Mutating an antibody Fv against a glutaredoxin domain protein from Saezia sanguinis

The site on this glutaredoxin domain-containing protein from Saezia sanguinis is a glutamine-rich helix running into a short loop, with aromatic side chains at its edges. Its polar groups are already well served by water, so an antibody that covers them has to replace the hydrogen bonds it takes away while also fitting the greasier patches. All the structures and binding effects described here are computed, and none has been measured.

The target sequence is: MKLLGQTPPQQIRRFKNTWLYPSASKITITTNQMKKLIIIAVIAFCGYLAYQEYTEKPPVYTGAPYIHVYGRTNCSYTRQMMQYLQTQGTPFSFYSVDNASTADRLHTNMRAAGLNTRSYYLPVVDVSGQISIRPDPKTVSADYYR

The starting Fv is: VH: QVQLQESGPGLVAPSQSLSITCTVSGFSLTDYSVNWVRQPPGKGLEWLGMISDEGITRYNSALKSRLSISKDNSKSQVFLKMNSLHTDDTARYYCARLDISFNMYWGQGTTLTVSS VL: DIVLTQSPASLSASVGETVTITCRASGNIYKFLAWYQQKQGKSPQLLVYYASDLADGVPSRFSGSGSGTQYSLKINSLQPDDFGSYYCQHLLETPLTFGGGTKLEIK

H: and L: mark the antibody's heavy and light chains, and residues without a prefix belong to the target. Numbering is sequential along each chain. Each design is built on the current lead, initially the starting Fv, and compared with it.

The first design is H:Ser52→Gly/H:Arg58→Gln/L:Leu92→Ser. In CDR-H2, H:Ser52 rests against Gln88, and H:Arg58 hydrogen-bonds to Tyr145 and the Gly89 backbone. In CDR-L3, L:Leu92 contacts Phe92 while its backbone bonds to Gln86. The design ranks about the same and is not kept. Glutamine reproduces the arginine's contacts, whereas H:Gly52 only grazes Gln88 and L:Ser92 lets go of Phe92. Gains elsewhere, including a hydrogen bond from H:Asp53 to Tyr84, may offset the lost packing.

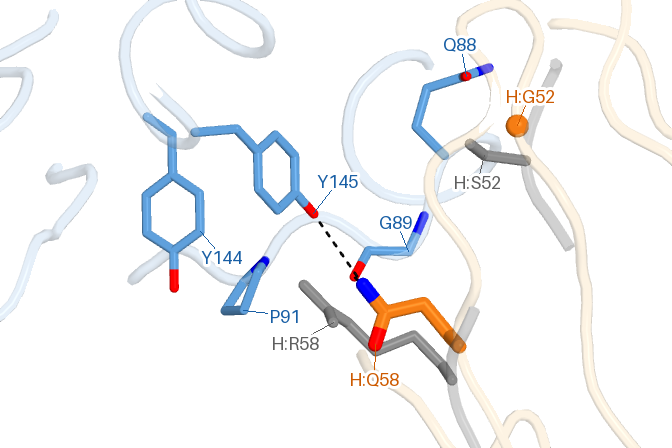
H:Arg58→Gln and H:Ser52→Gly near Gln88, Gly89 and Tyr145, with old side chains in gray, new ones in orange and target residues in blue. These views use one predicted model apiece and draw its polar contacts as dashes; the text counts only contacts that most of the models share.

Next comes H:Ser33→Glu/H:Asp99→Pro/L:Asp53→Ser. H:Ser33 in CDR-H1 hydrogen-bonds to the Thr87 backbone, H:Asp99 in CDR-H3 just brushes Thr87, and L:Asp53 in CDR-L2 forms a salt bridge with Arg79. This design is far less likely to bind, by the model, and has no reliable placement on the target. Crowding by glutamate, a loop distorted by proline and the missing salt bridge are all plausible causes.

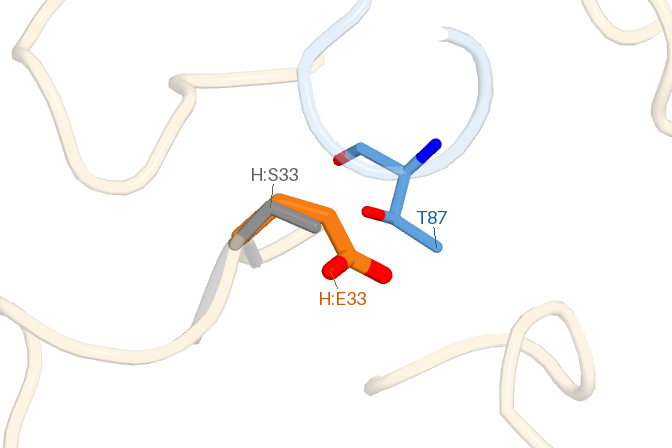
H:Ser33→Glu beside Thr87, with the variant laid onto the current lead's pose.

H:Ser33→Val changes only the serine that bonds to the Thr87 backbone. It ranks far lower, with no trustworthy complex to inspect. Valine has no hydroxyl, so it probably leaves that backbone group covered but without a partner.

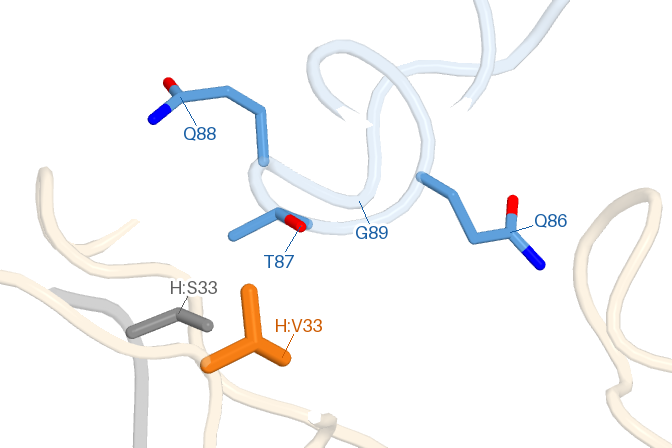
H:Ser33→Val with Gln86, Thr87, Gln88 and Gly89.

H:Arg58→Gln/L:Tyr50→His alters the arginine that meets Gly89 and Tyr145, along with a CDR-L2 tyrosine that lies against Arg79 and hydrogen-bonds to the Thr73 backbone. The pair is predicted to diminish binding sharply, and the binding mode becomes uncertain. Since the same glutamine is tolerated in the first design, suspicion falls on the histidine, which may be too short to reach Thr73.

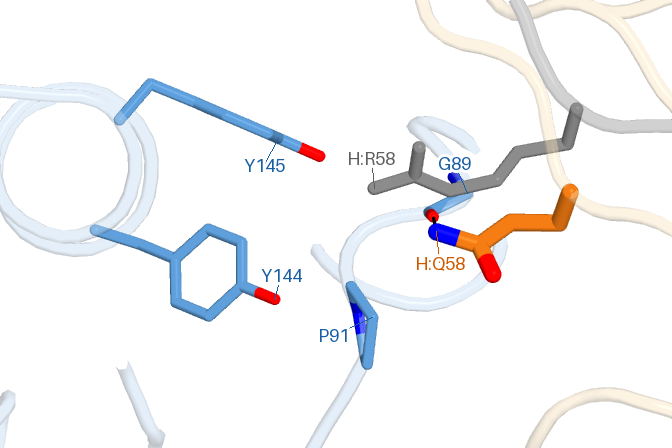
H:Arg58→Gln with Gly89, Pro91, Tyr144 and Tyr145.

H:Phe102→Trp enlarges a CDR-H3 ring that sits on the helix at Gln83, Gln86 and Thr87. The result is a much poorer predicted binder, whose contacts cannot be assigned. There is likely too little room for an indole against this face of the helix.

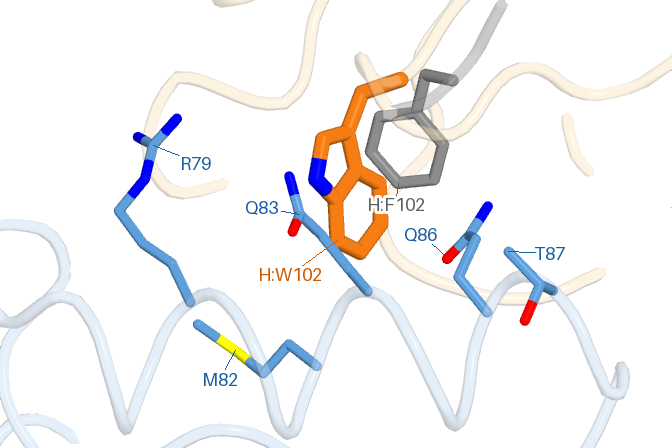
H:Phe102→Trp facing Gln83, Gln86 and Thr87.

In the same loop, H:Ile100→Phe replaces a side chain that leans on Tyr84. It is expected to reduce affinity greatly, and no dependable pose emerges. Aromatic rings pair well only when the geometry allows, and here the extra bulk may push the loop off the helix.

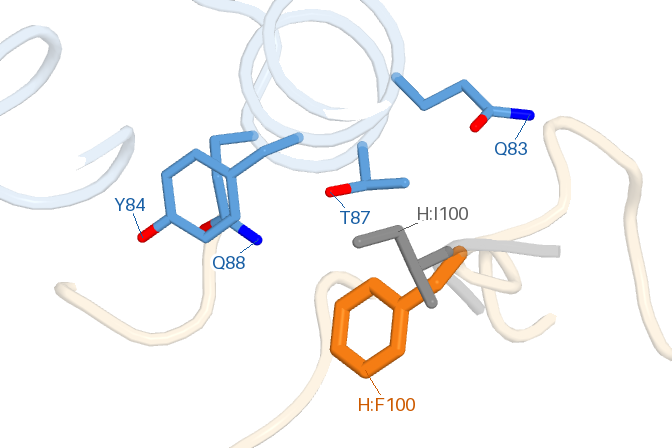
H:Ile100→Phe laid onto the current lead's pose, near Gln83, Tyr84, Thr87 and Gln88.

H:Ile100→Pro puts a compact ring at that same contact with Tyr84. It ranks higher and becomes the current lead. Proline still touches Tyr84, and its backbone now accepts a hydrogen bond from Gln83. H:Asp53 also engages Tyr84 and Gln88, although L:Tyr30 leaves Thr73 and L:Leu92 loses its bond to Gln86. By restricting the backbone, proline may hold CDR-H3 in a shape that suits the helix.

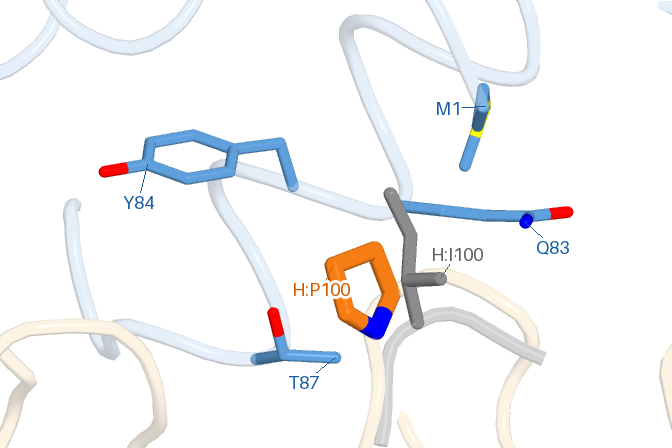
H:Ile100→Pro with Gln83, Tyr84 and Thr87.

On that background comes H:Asp53→Asn/H:Ile56→Thr/H:Leu98→Phe. The aspartate bonds to Tyr84 and, through its backbone, to Gln88, while H:Ile56 rests on Tyr145 and H:Leu98 on Thr87. By the model, binding is much less likely, and the Fv finds no convincing position. A ring may overfill the space beside Thr87, or threonine may cover Tyr145 poorly, but the mutations cannot be judged separately.

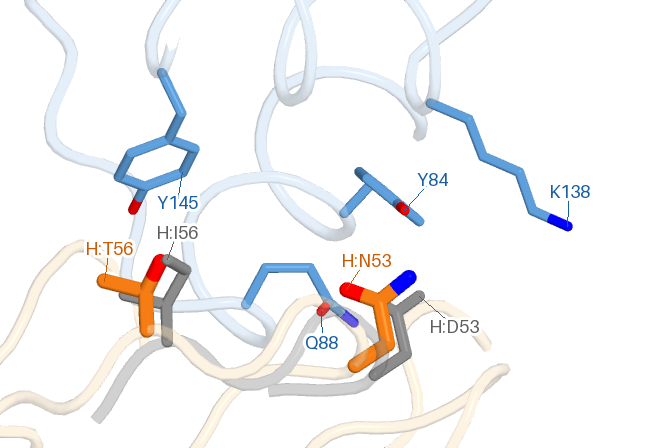
H:Asp53→Asn and H:Ile56→Thr with Tyr84, Gln88, Lys138 and Tyr145.

H:Ile56→Asn/L:Tyr50→Leu/L:Leu91→Phe changes the isoleucine on Tyr145, the tyrosine spanning Thr73 and Arg79, and a CDR-L3 leucine that here only skims Gln86. This design ranks far below the current lead and gives no credible interface. Asparagine makes a nonpolar contact polar, leucine lacks the tyrosine's hydroxyl, and phenylalanine adds bulk near the helix. Any of these could be responsible.

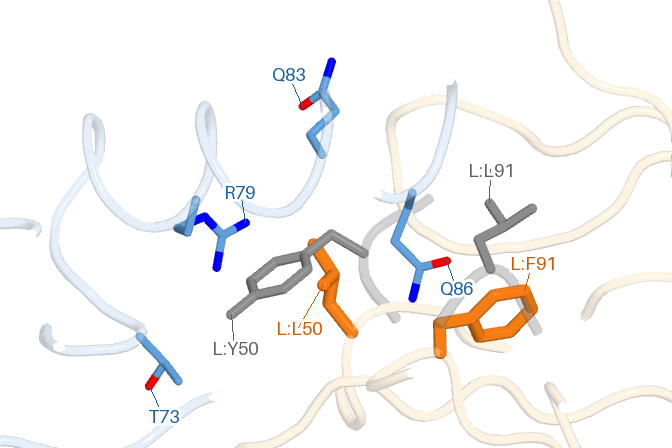
L:Tyr50→Leu and L:Leu91→Phe with Thr73, Arg79, Gln83 and Gln86.

H:Asp53→Ser/L:Ile29→Val shortens the aspartate that meets Tyr84 and Gln88, and trims a CDR-L1 residue with no lasting target contact. The pair is predicted to boost binding, and both mutations join the current lead. Serine gives up Tyr84 but bonds to Gln88 through both side chain and backbone, and L:Leu92 regains its bond to Gln86. A neutral hydroxyl may be cheaper to bury beside Gln88 than a carboxylate, though the valine could contribute indirectly.

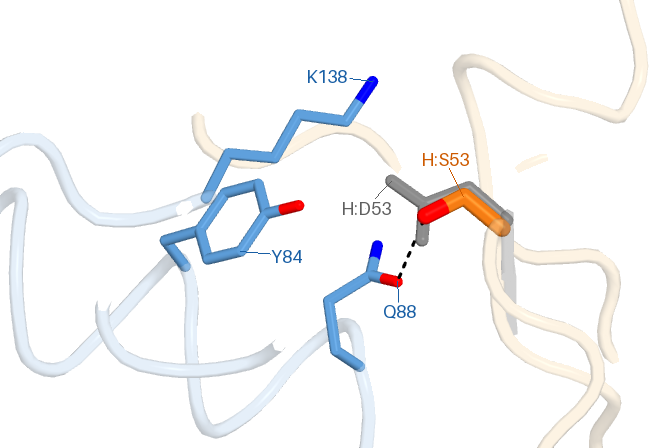
H:Asp53→Ser with Tyr84, Gln88 and Lys138.

H:Ser101→Asp/H:Phe102→Gly/H:Asn103→Lys rewrites a stretch of CDR-H3. The serine hardly reaches Gln83, the phenylalanine lies on Gln83 and Thr87, and the asparagine makes no consistent contact. This is a far better predicted binder, and it takes over as the current lead. The H:Asp101 backbone bonds to Gln83, H:Gly102 makes only a glancing contact there, and H:Lys103 has no steady partner on the target. H:Ser52 gains a hydrogen bond to Gln88, H:Arg58 settles on Gly89 and L:Tyr30 returns to Thr73, while H:Pro100 leaves Tyr84 and H:Ser53 loses its backbone bond to Gln88. Removing the ring may let the loop reseat on the helix, but the credit belongs to the three mutations together.

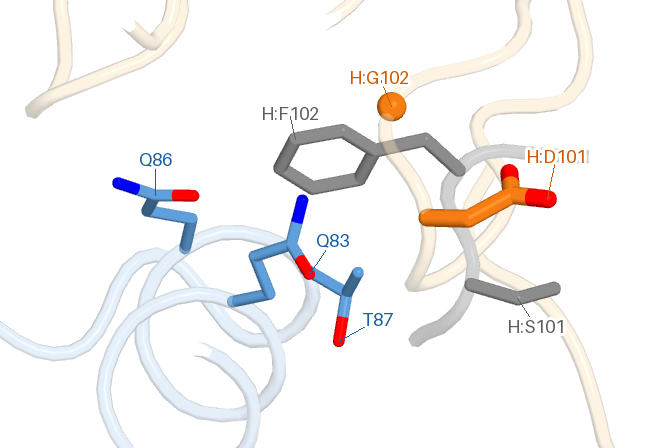
H:Phe102→Gly and H:Ser101→Asp with Gln83, Gln86 and Thr87.

L:Leu92→Trp enlarges the residue that touches Phe92 and bonds to Gln86 through its backbone. It is expected to reduce affinity substantially. The indole spreads over Met82, Phe92 and Phe94, but the backbones of L:Leu91 and L:Trp92 both release Gln86, and H:Ser52 loses its bond to Gln88. The wider hydrophobic contact seems to come at the cost of aligning the polar groups.

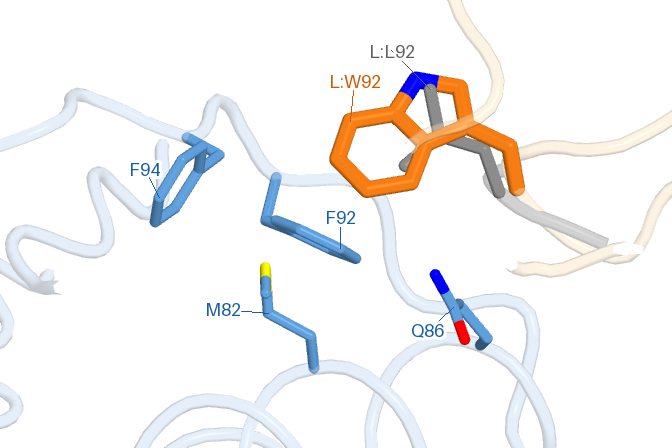
L:Leu92→Trp with Met82, Gln86, Phe92 and Phe94.

Next door, L:Glu93→Phe replaces a glutamate in only marginal contact with Phe92. The design ranks much lower. The new ring does meet Phe92, and L:Leu92 reaches Met82, but H:Met50 comes off Gln88 and the bonds from H:Arg58 to Tyr145 and from H:Asp101 to Gln83 disappear. Extra light-chain packing may shift the Fv enough to loosen the heavy chain.

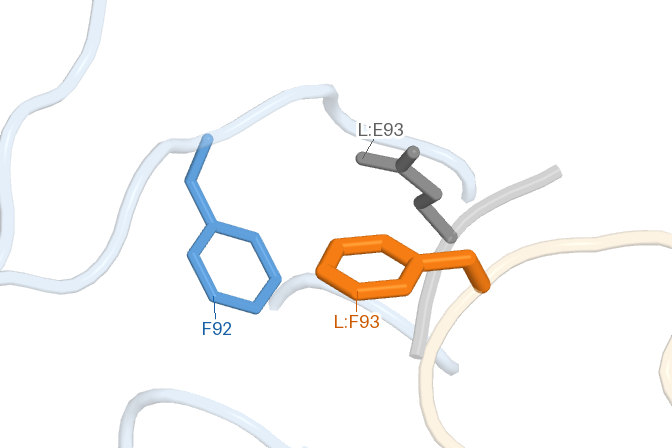
L:Glu93→Phe beside Phe92.

L:Phe32→Thr/L:Tyr50→Gln/L:Thr94→Tyr involves every light-chain CDR. L:Phe32 covers Arg79, Met82, Gln83 and Gln86, L:Tyr50 meets Thr73 and Arg79, and L:Thr94 scarcely reaches Gly89. The combination is predicted to diminish binding severely, leaving the complex ill defined. Stripping the aromatic cover from Arg79 and its neighbors is a likely cause, although the new tyrosine could also crowd Gly89.

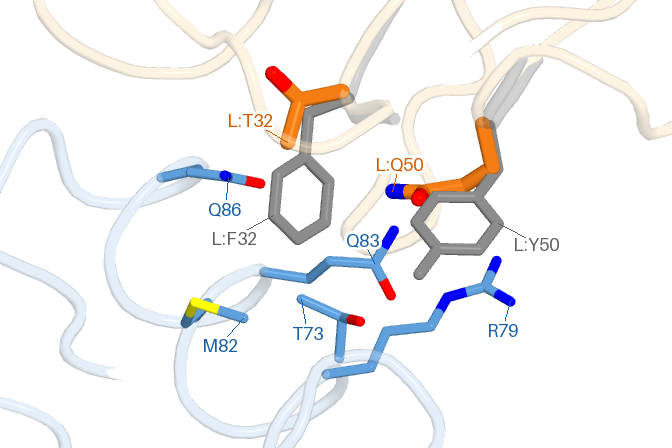
L:Phe32→Thr and L:Tyr50→Gln laid onto the current lead's pose, with Thr73, Arg79, Met82, Gln83 and Gln86.

H:Ser33→Thr adds a methyl group to the serine bonded to the Thr87 backbone. Predicted binding is essentially unchanged, so serine stays. Threonine keeps the hydrogen bond and adds some packing against Thr87. Valine has nearly the same shape yet ranks far lower, which points to the hydroxyl as the important feature, although the two are tested on different leads.

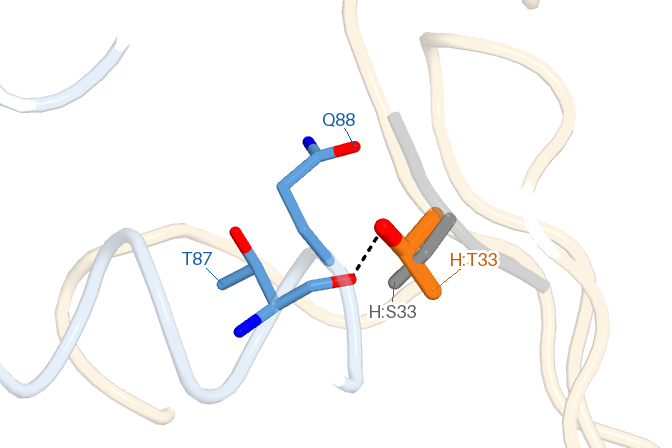
H:Ser33→Thr with Thr87 and Gln88.

The best design overall is H:Asp53→Ser/H:Ile100→Pro/H:Ser101→Asp/H:Phe102→Gly/H:Asn103→Lys/L:Ile29→Val. It ranks far higher than the starting Fv, and its interface is predicted with confidence.

Its sequence is: VH: QVQLQESGPGLVAPSQSLSITCTVSGFSLTDYSVNWVRQPPGKGLEWLGMISSEGITRYNSALKSRLSISKDNSKSQVFLKMNSLHTDDTARYYCARLDPDGKMYWGQGTTLTVSS VL: DIVLTQSPASLSASVGETVTITCRASGNVYKFLAWYQQKQGKSPQLLVYYASDLADGVPSRFSGSGSGTQYSLKINSLQPDDFGSYYCQHLLETPLTFGGGTKLEIK

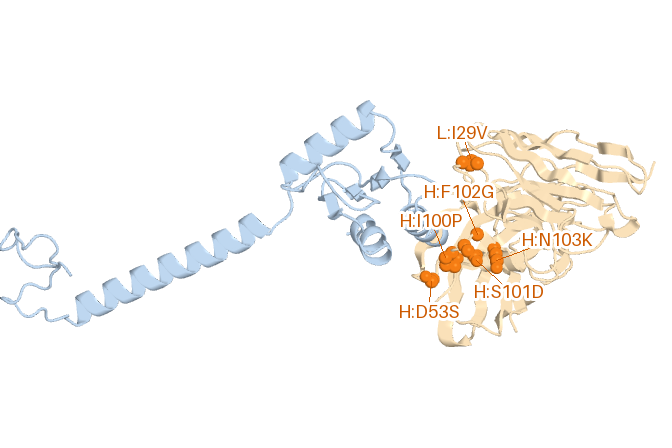
The whole final complex, with the target in pale blue, the Fv in pale orange and the side chains that differ from the start as orange spheres.

The predictions favor small polar side chains and backbone groups along the helix. That means a hydroxyl at H:33 for the Thr87 backbone, serines at H:52 and H:53 for Gln88, the H:101 backbone for Gln83, and the L:91 and L:92 backbones for Gln86. CDR-H3 fares best with H:Pro100, which ends up alongside H:Leu98 on Thr87, followed by aspartate, glycine and lysine as a set.

Around this polar center, the favored designs keep H:Met50 over Gln88 and Gly89, nonpolar H:Ile56 on Tyr145, and a long hydrogen-bonding side chain at H:58 for Gly89 and Tyr145. On the light chain they keep L:Tyr30 on Thr73 and Phe94, L:Leu92 on Phe92, and the rings of L:Phe32 and L:Tyr50 with the carboxylate of L:Asp53 around Arg79. Most of these preferences rest on modelled contacts or combined mutations. The clearest things to avoid, by the model, are losing the H:33 hydroxyl and placing larger aromatic side chains at H:100, H:102, L:92 or L:93, even where they make new contacts of their own.